# Mutating a minibinder against an SMP-30/Gluconolactonase/LRE-like protein

The target is the SMP-30/Gluconolactonase/LRE-like region domain-containing protein from a Gammaproteobacteria bacterium.

Target sequence: MDSVDLPHHVDNVRWSTDGSLLAAGHVGPEMSSIITCLSQQQCDGVSTRVTRVDVNNLTAREIINYPSNPQFLLGTVAIEIGNEVWVGGIAGSNRIARFEYR

Starting binder sequence: MKYIRPVYLLNLDDDDATIDKKELKRLIKKASKKFENASEEERIEIIKKKNELQVALLEAIEELYRRNGMSPEELAKVIAKRQVELYKKYFN

A model of the two together, with the target as the first chain:
Amino acid sequence: MDSVDLPHHVDNVRWSTDGSLLAAGHVGPEMSSIITCLSQQQCDGVSTRVTRVDVNNLTAREIINYPSNPQFLLGTVAIEIGNEVWVGGIAGSNRIARFEYR
Amino acid sequence: MKYIRPVYLLNLDDDDATIDKKELKRLIKKASKKFENASEEERIEIIKKKNELQVALLEAIEELYRRNGMSPEELAKVIAKRQVELYKKYFN
């Protein structure tokens, strides 16, 4: 097997500094299209998900579950900055969410 | 499973008097109005462009961190300028 099954949709994947992957995406209830919730500026039930993948062991650890809210509707990409993970989104505002290990 | 917690939302509207926030707000508002008036097919394209913009922004931030050793606080200050450049490129 040359892949890892993740518990969420994946929009973008980025390498972290230790050689693992940060896979950013989302999970939502019956929403079939992000177009609908972005058009309504309300993505209730959608949650931004980021999973850290160890490519040597093909193991995955979900590190972020961030429910949609008016300030941050939907994250699509995550990067590692020092002891933080920064998540960018496609919501109507130009916000970046910062998360800290510990 | 333990989730890491948000420290804060970086919001270019809130903090930095040294950045031309009017131009960034204008570009964001223009893109939002274009989305509201667009057909479903055009909305898909706009969403793809917004995602490409976010990827390009975070790539630039990652490069500044890795190559220049900028702190998170320093990076937050340069993000607004980079966003204006990217919004102009993607949404003119």

All structures and effects here are computed predictions, not measurements, and real binding may differ.

## V55→I + I61→K + Q83→E

What follows from two mutations in helix 2 and one in helix 3?

Prediction: Binding is expected to be much weaker. The binder shifts, and K61 loses the isoleucine's contact with target I79. I55 adds contact with target N12 and E83 pairs with target R95, but binder E62 loses its salt bridge to target R14. A charge on a hydrophobic patch may be the cost, though it is not tested alone.

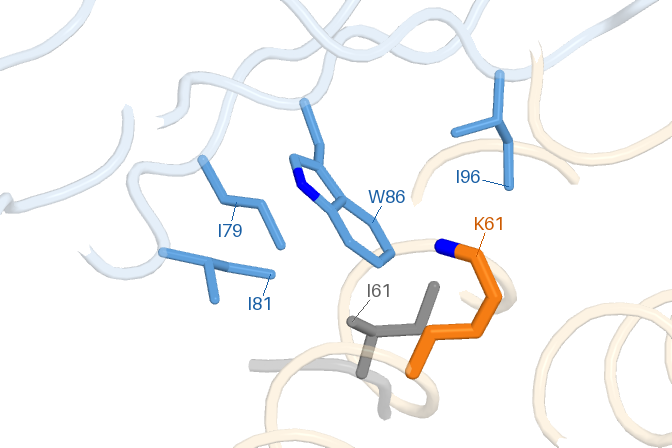
I61→K beside target I79, I81, W86 and I96, with the old side chain gray, the new one orange and target residues blue. Dashes in these pictures mark polar contacts in a single prediction; a bond that most other predictions lack is treated as absent in the text.

## Y3→F + I4→N + P6→R

Does altering the first strand and the following loop matter?

Prediction: Modelled binding is about the same. F3 now meets target I64 and F99, and R6 makes a backbone hydrogen bond with target E100, while position 4 leaves target F99. Gains and losses may cancel. The starting sequence remains the working design.

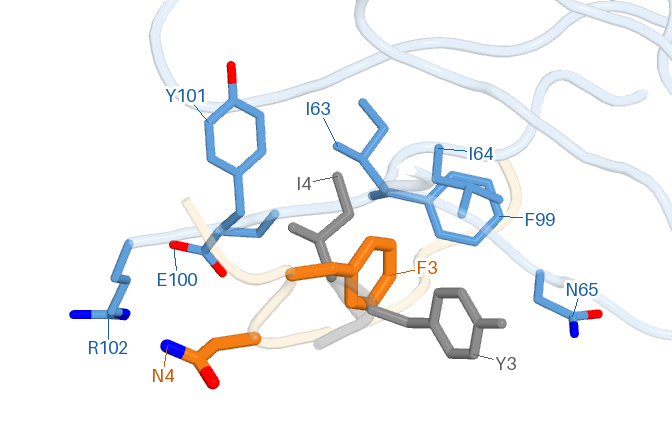
Y3→F + I4→N near target I64, F99, E100 and Y101.

## I4→F + Q83→S

How does a ring in strand 1 combine with a smaller residue in helix 3?

Prediction: The pair is predicted to improve binding and enters the working design. Position 4 trades contact with target F99 for a backbone hydrogen bond to target E100 and contact with target R102. Position 83 lets go of target N94, while binder N11 and L12 gain hydrogen bonds to target N94 and S93. Better strand pairing is a plausible reason, but neither mutation can be credited alone.

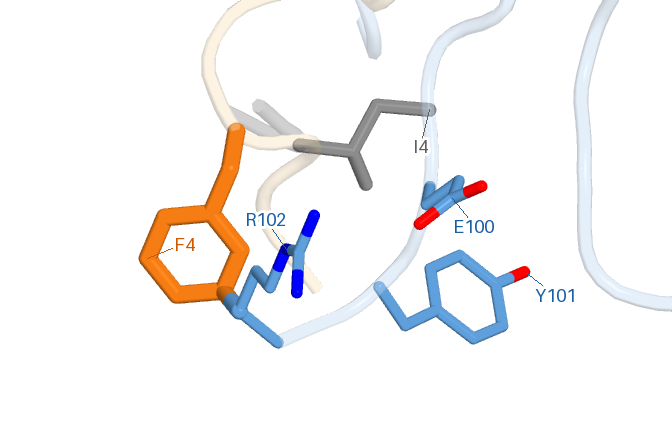
I4→F near target E100, Y101 and R102, with the old binder laid onto the new pose.

## N51→K

What does a positive charge do at this helix 2 position?

Prediction: The variant is expected to be a stronger binder, and K51 is kept. Asparagine hydrogen-bonds to target N12 and T76. Lysine instead forms a salt bridge with target D11, hydrogen-bonds to target H26 and lies against target I90. Its length and charge probably suit an acidic group beside a nonpolar surface.

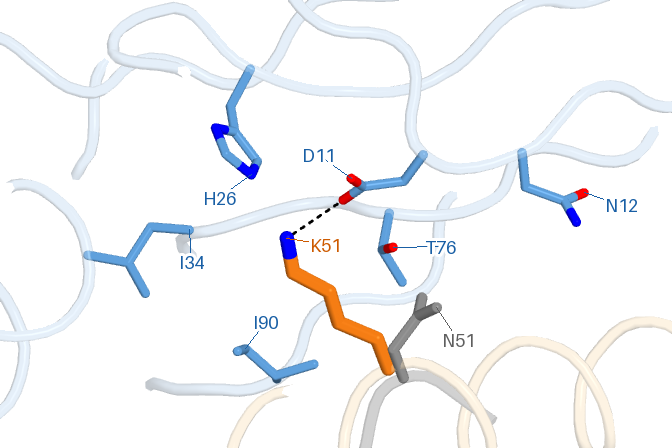
N51→K among target D11, N12, H26, T76 and I90.

## L10→Q

What if a loop leucine becomes polar?

Prediction: The predicted effect is negative, so L10 stays. Leucine rests against target R95 and I96. Glutamine keeps I96 and hydrogen-bonds to its backbone and to target R98, but leaves R95. Binder Y8 also loses target Y66, Q71 and F72. The new bonds apparently do not repay these losses.

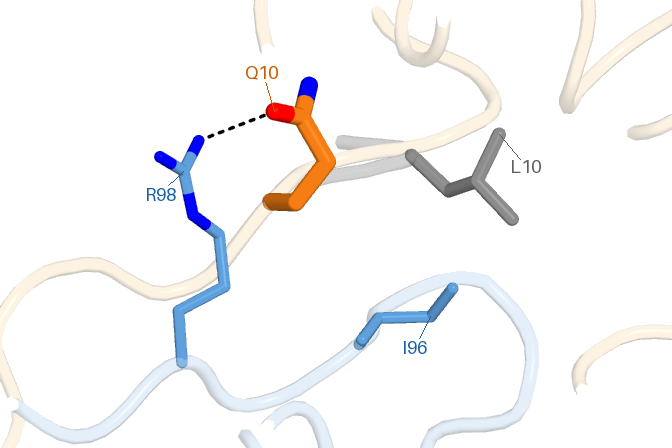
L10→Q beside target I96 and R98, with the old binder superimposed on the new pose.

## R5→H + I61→W

How do a loop histidine and a tryptophan in helix 2 fare?

Prediction: They are predicted to impair binding greatly and are dropped. H5 reaches target R102, whereas arginine only grazes target R98. W61 keeps target W86 but exchanges target I79 for I96, and binder Y8 again loses its partners. The large ring may fit poorly where isoleucine sits.

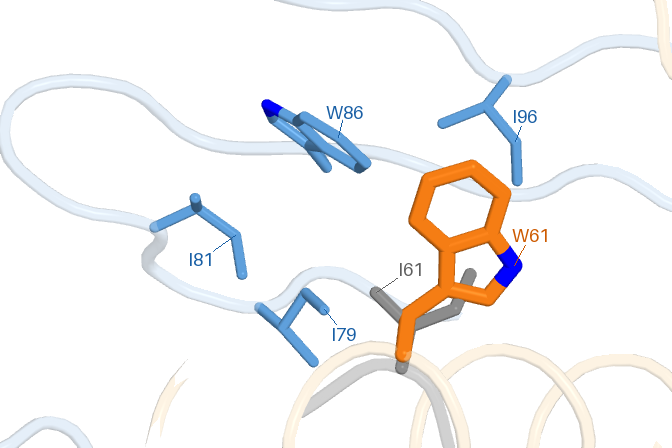
I61→W beside target I79, W86 and I96.

## F35→H + E62→V + L75→F

What happens with one mutation in each helix?

Prediction: The variant is expected to be a far weaker binder and is discarded. In the working design, F35 touches target L38 and S39, E62 pairs with target R14, and L75 meets target W86. The variant cannot be placed reliably on the target, so its contacts offer no explanation.

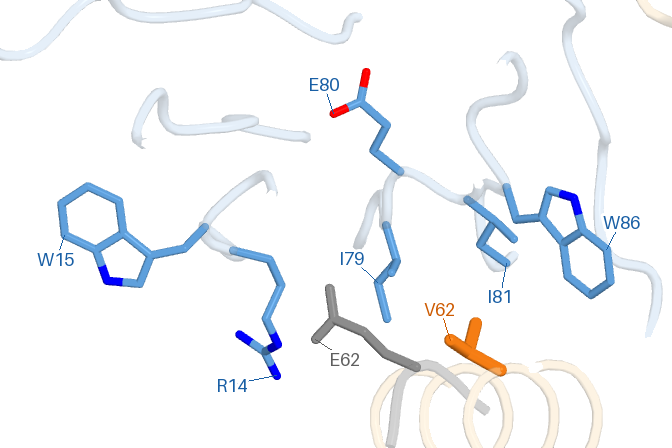
E62→V with target R14, W15 and I79.

## I61→V

Does trimming one carbon from position 61 matter?

Prediction: The predicted effect is neutral, and I61 stays. Valine preserves contact with target I79 and W86. Lysine and tryptophan both lose I79, which suggests that a compact, branched hydrophobic residue suits this patch.

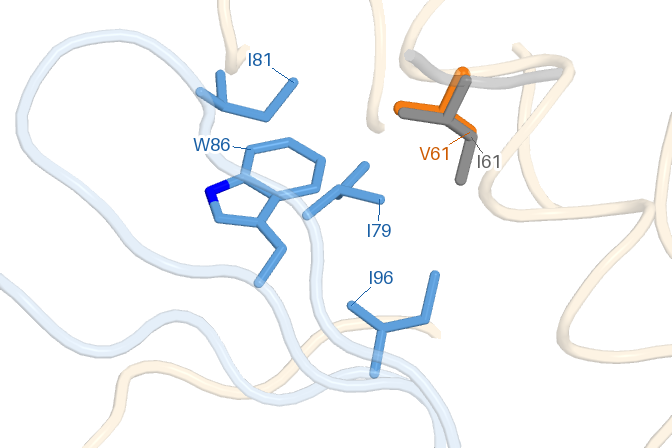
I61→V beside target I79 and W86.

## F4→I + P6→R + K51→R

What comes of restoring I4 while introducing two arginines?

Prediction: Binding is predicted to weaken, so none is kept. I4 retains target Y101 but not F99 or E100. R6 swaps proline's contacts with target Y66 and F99 for a salt bridge to target E100. R51 still pairs with target D11 but loses the hydrogen bond to target H26. Binder V7 also loses its backbone bond to target R98, so disturbed strand pairing may contribute.

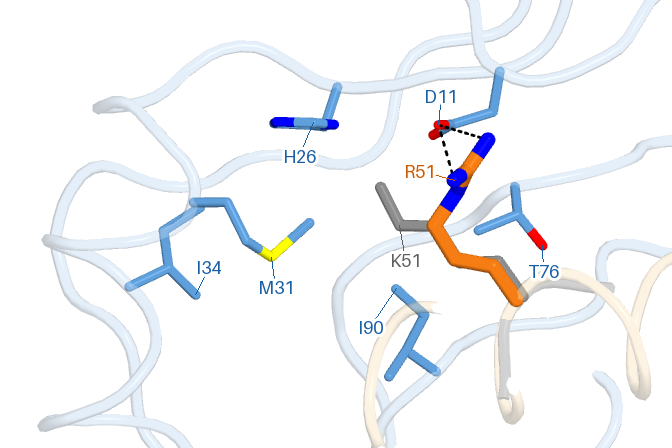
K51→R among target D11, H26, T76 and I90.

## V55→Y

How does helix 2 respond to a large aromatic residue here?

Prediction: Computed binding is essentially unchanged, and the mutation is not kept. Tyrosine retains valine's contacts with target N12 and V77, reaches target T76 and hydrogen-bonds to the backbone of target D11. Binder E59 loses its salt bridge to target R14, possibly offsetting the gain.

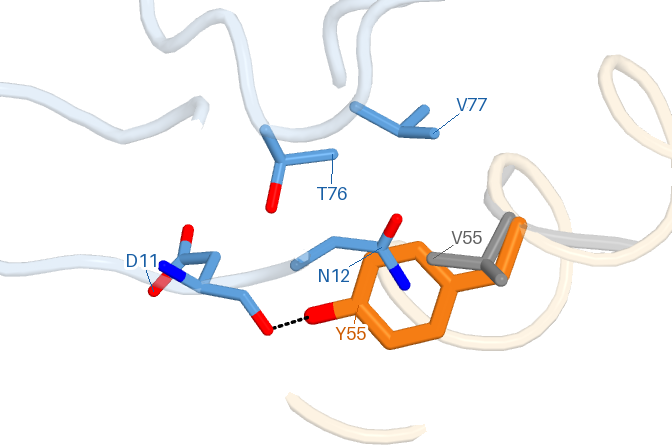
V55→Y near target D11, N12, T76 and V77.

## R5→G + V55→A + L58→M

What do a loop glycine and two nonpolar swaps in helix 2 bring?

Prediction: The predicted effect is positive, and all three join the working design. M58 keeps leucine's contacts with target V77, I79, V87, G88 and I96, and adds target W86. A55 largely withdraws from target N12 and V77, and position 5 remains peripheral. Binder Y3 gains target F99 and Y101. Flexible methionine may fit the patch better, or glycine may let the strand settle, but their contributions cannot be separated.

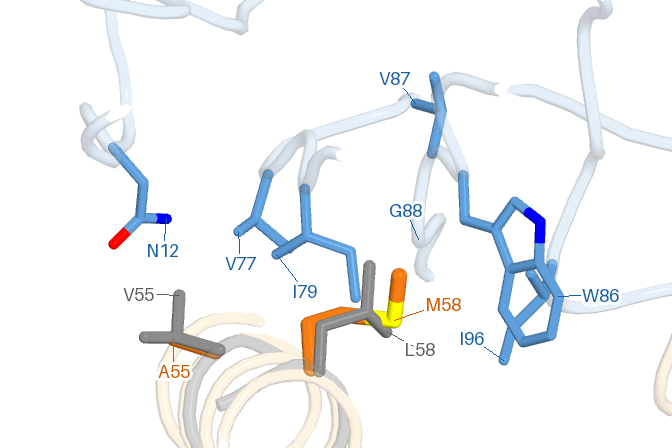
V55→A + L58→M against target N12, V77, I79, W86 and I96.

## K2→Y + I61→Y

What is the effect of tyrosines in strand 1 and helix 2?

Prediction: They are predicted to impair binding severely and are dropped. Position 2 makes little contact either way. Y61 loses target I79 and W86 and meets target I96 instead, while binder L9 loses its backbone bond to target R95. Bulk at 61 is the likelier cause, in line with the tryptophan variant.

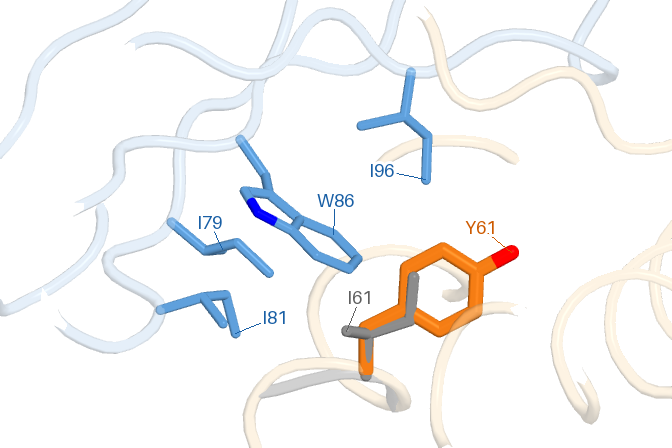
I61→Y beside target I79, W86 and I96.

## Y3→F + V7→T + Y65→H

How do similarly shaped replacements in both strands and helix 2 fare?

Prediction: Expected binding stays level, and the working design stands. F3 loses tyrosine's hydrogen bond to target R52 but keeps most of its neighbours. T7 preserves the backbone bond with target R98. H65, like tyrosine, touches target I81 and bonds to the backbone of target G82.

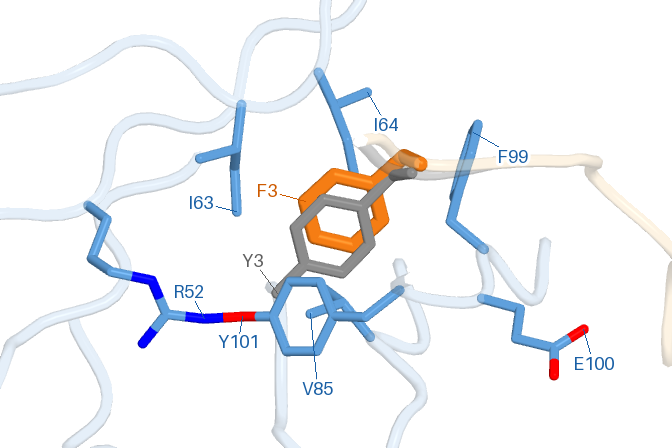
Y3→F near target R52, I63, I64, F99 and Y101.

## Y3→F

What does removing this hydroxyl do on its own?

Prediction: No appreciable change in binding is predicted, and Y3 stays. The hydrogen bond to target R52 and contact with target I64 disappear, but the ring still lies among target I63, V85, F99 and Y101. The hydroxyl therefore seems dispensable.

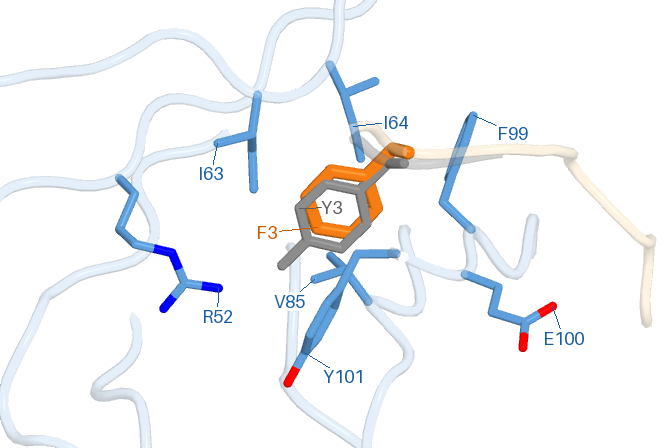
Y3→F among target R52, I63, V85, F99 and Y101.

## L9→I + N11→D + Q54→A

What if strand 2, the next loop and helix 2 change together?

Prediction: The variant is expected to be a weaker binder and is set aside. D11 leaves target N94 for a salt bridge with target R95, but binder positions 9 and 10 lose their backbone bonds to that arginine. A54 lacks glutamine's hydrogen bonds to the backbone of target G89 and R95. The charge pair probably cannot replace this network.

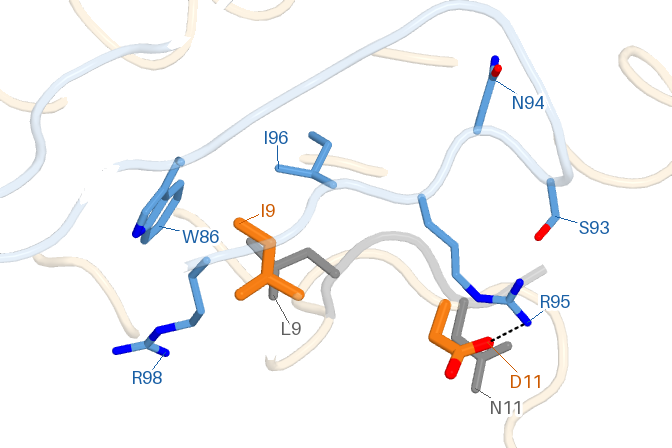
L9→I + N11→D near target W86, N94, R95 and I96.

## F35→N + E40→R + L57→I

What results from a polar swap in helix 1 and two mutations in helix 2?

Prediction: The predicted effect is strongly negative, and none is kept. N35 loses phenylalanine's contacts with target I35, L38 and S39, while positions 40 and 57 hardly engage the target before or after. Binder F4 also loses its backbone bond to target E100. Removing the ring from the target's helix is the likeliest cause, though it is not isolated.

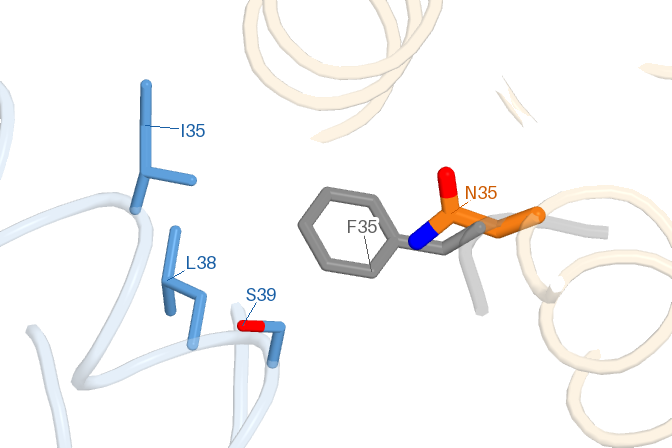
F35→N beside target I35, L38 and S39.

## I4→F + R5→G + N51→K + V55→A + L58→M + Q83→S

The best design overall carries these six mutations. It is predicted to bind far more strongly than the start, with a confidently modelled interface.

Final sequence: MKYFGPVYLLNLDDDDATIDKKELKRLIKKASKKFENASEEERIEIIKKKKELQAALMEAIEELYRRNGMSPEELAKVIAKRSVELYKKYFN

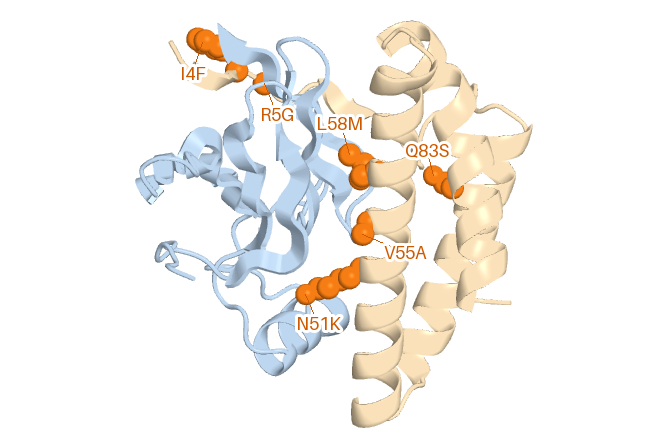
The final complex, with the target pale blue, the binder pale orange and side chains that differ from the start as orange spheres.

## What the predictions favor

The predictions favor a binder whose N-terminal segment pairs its backbone with the target between S93 and E100, through positions 4, 7, 9, 10 and 12. Rings at 3, 4 and 8 and leucine at 10 supply the side-chain packing, with tyrosine or phenylalanine serving equally at 3.

In helix 2, they favor lysine at 51 facing target D11. The best design also has glutamine at 54 bonding to the target backbone, methionine at 58 on the hydrophobic surface around target V77 and I96, and glutamate at 62 opposite target R14. Position 61 suits isoleucine or valine against target I79 and W86, whereas 55 tolerates a range of sizes. In helix 1, phenylalanine at 35 covers target I35 and L38.

The predictions disfavor glutamine at 10. Judging from combined mutations only, they also disfavor charged or bulky residues at 61, polar replacements at 35, and new salt bridges gained at the expense of backbone hydrogen bonds.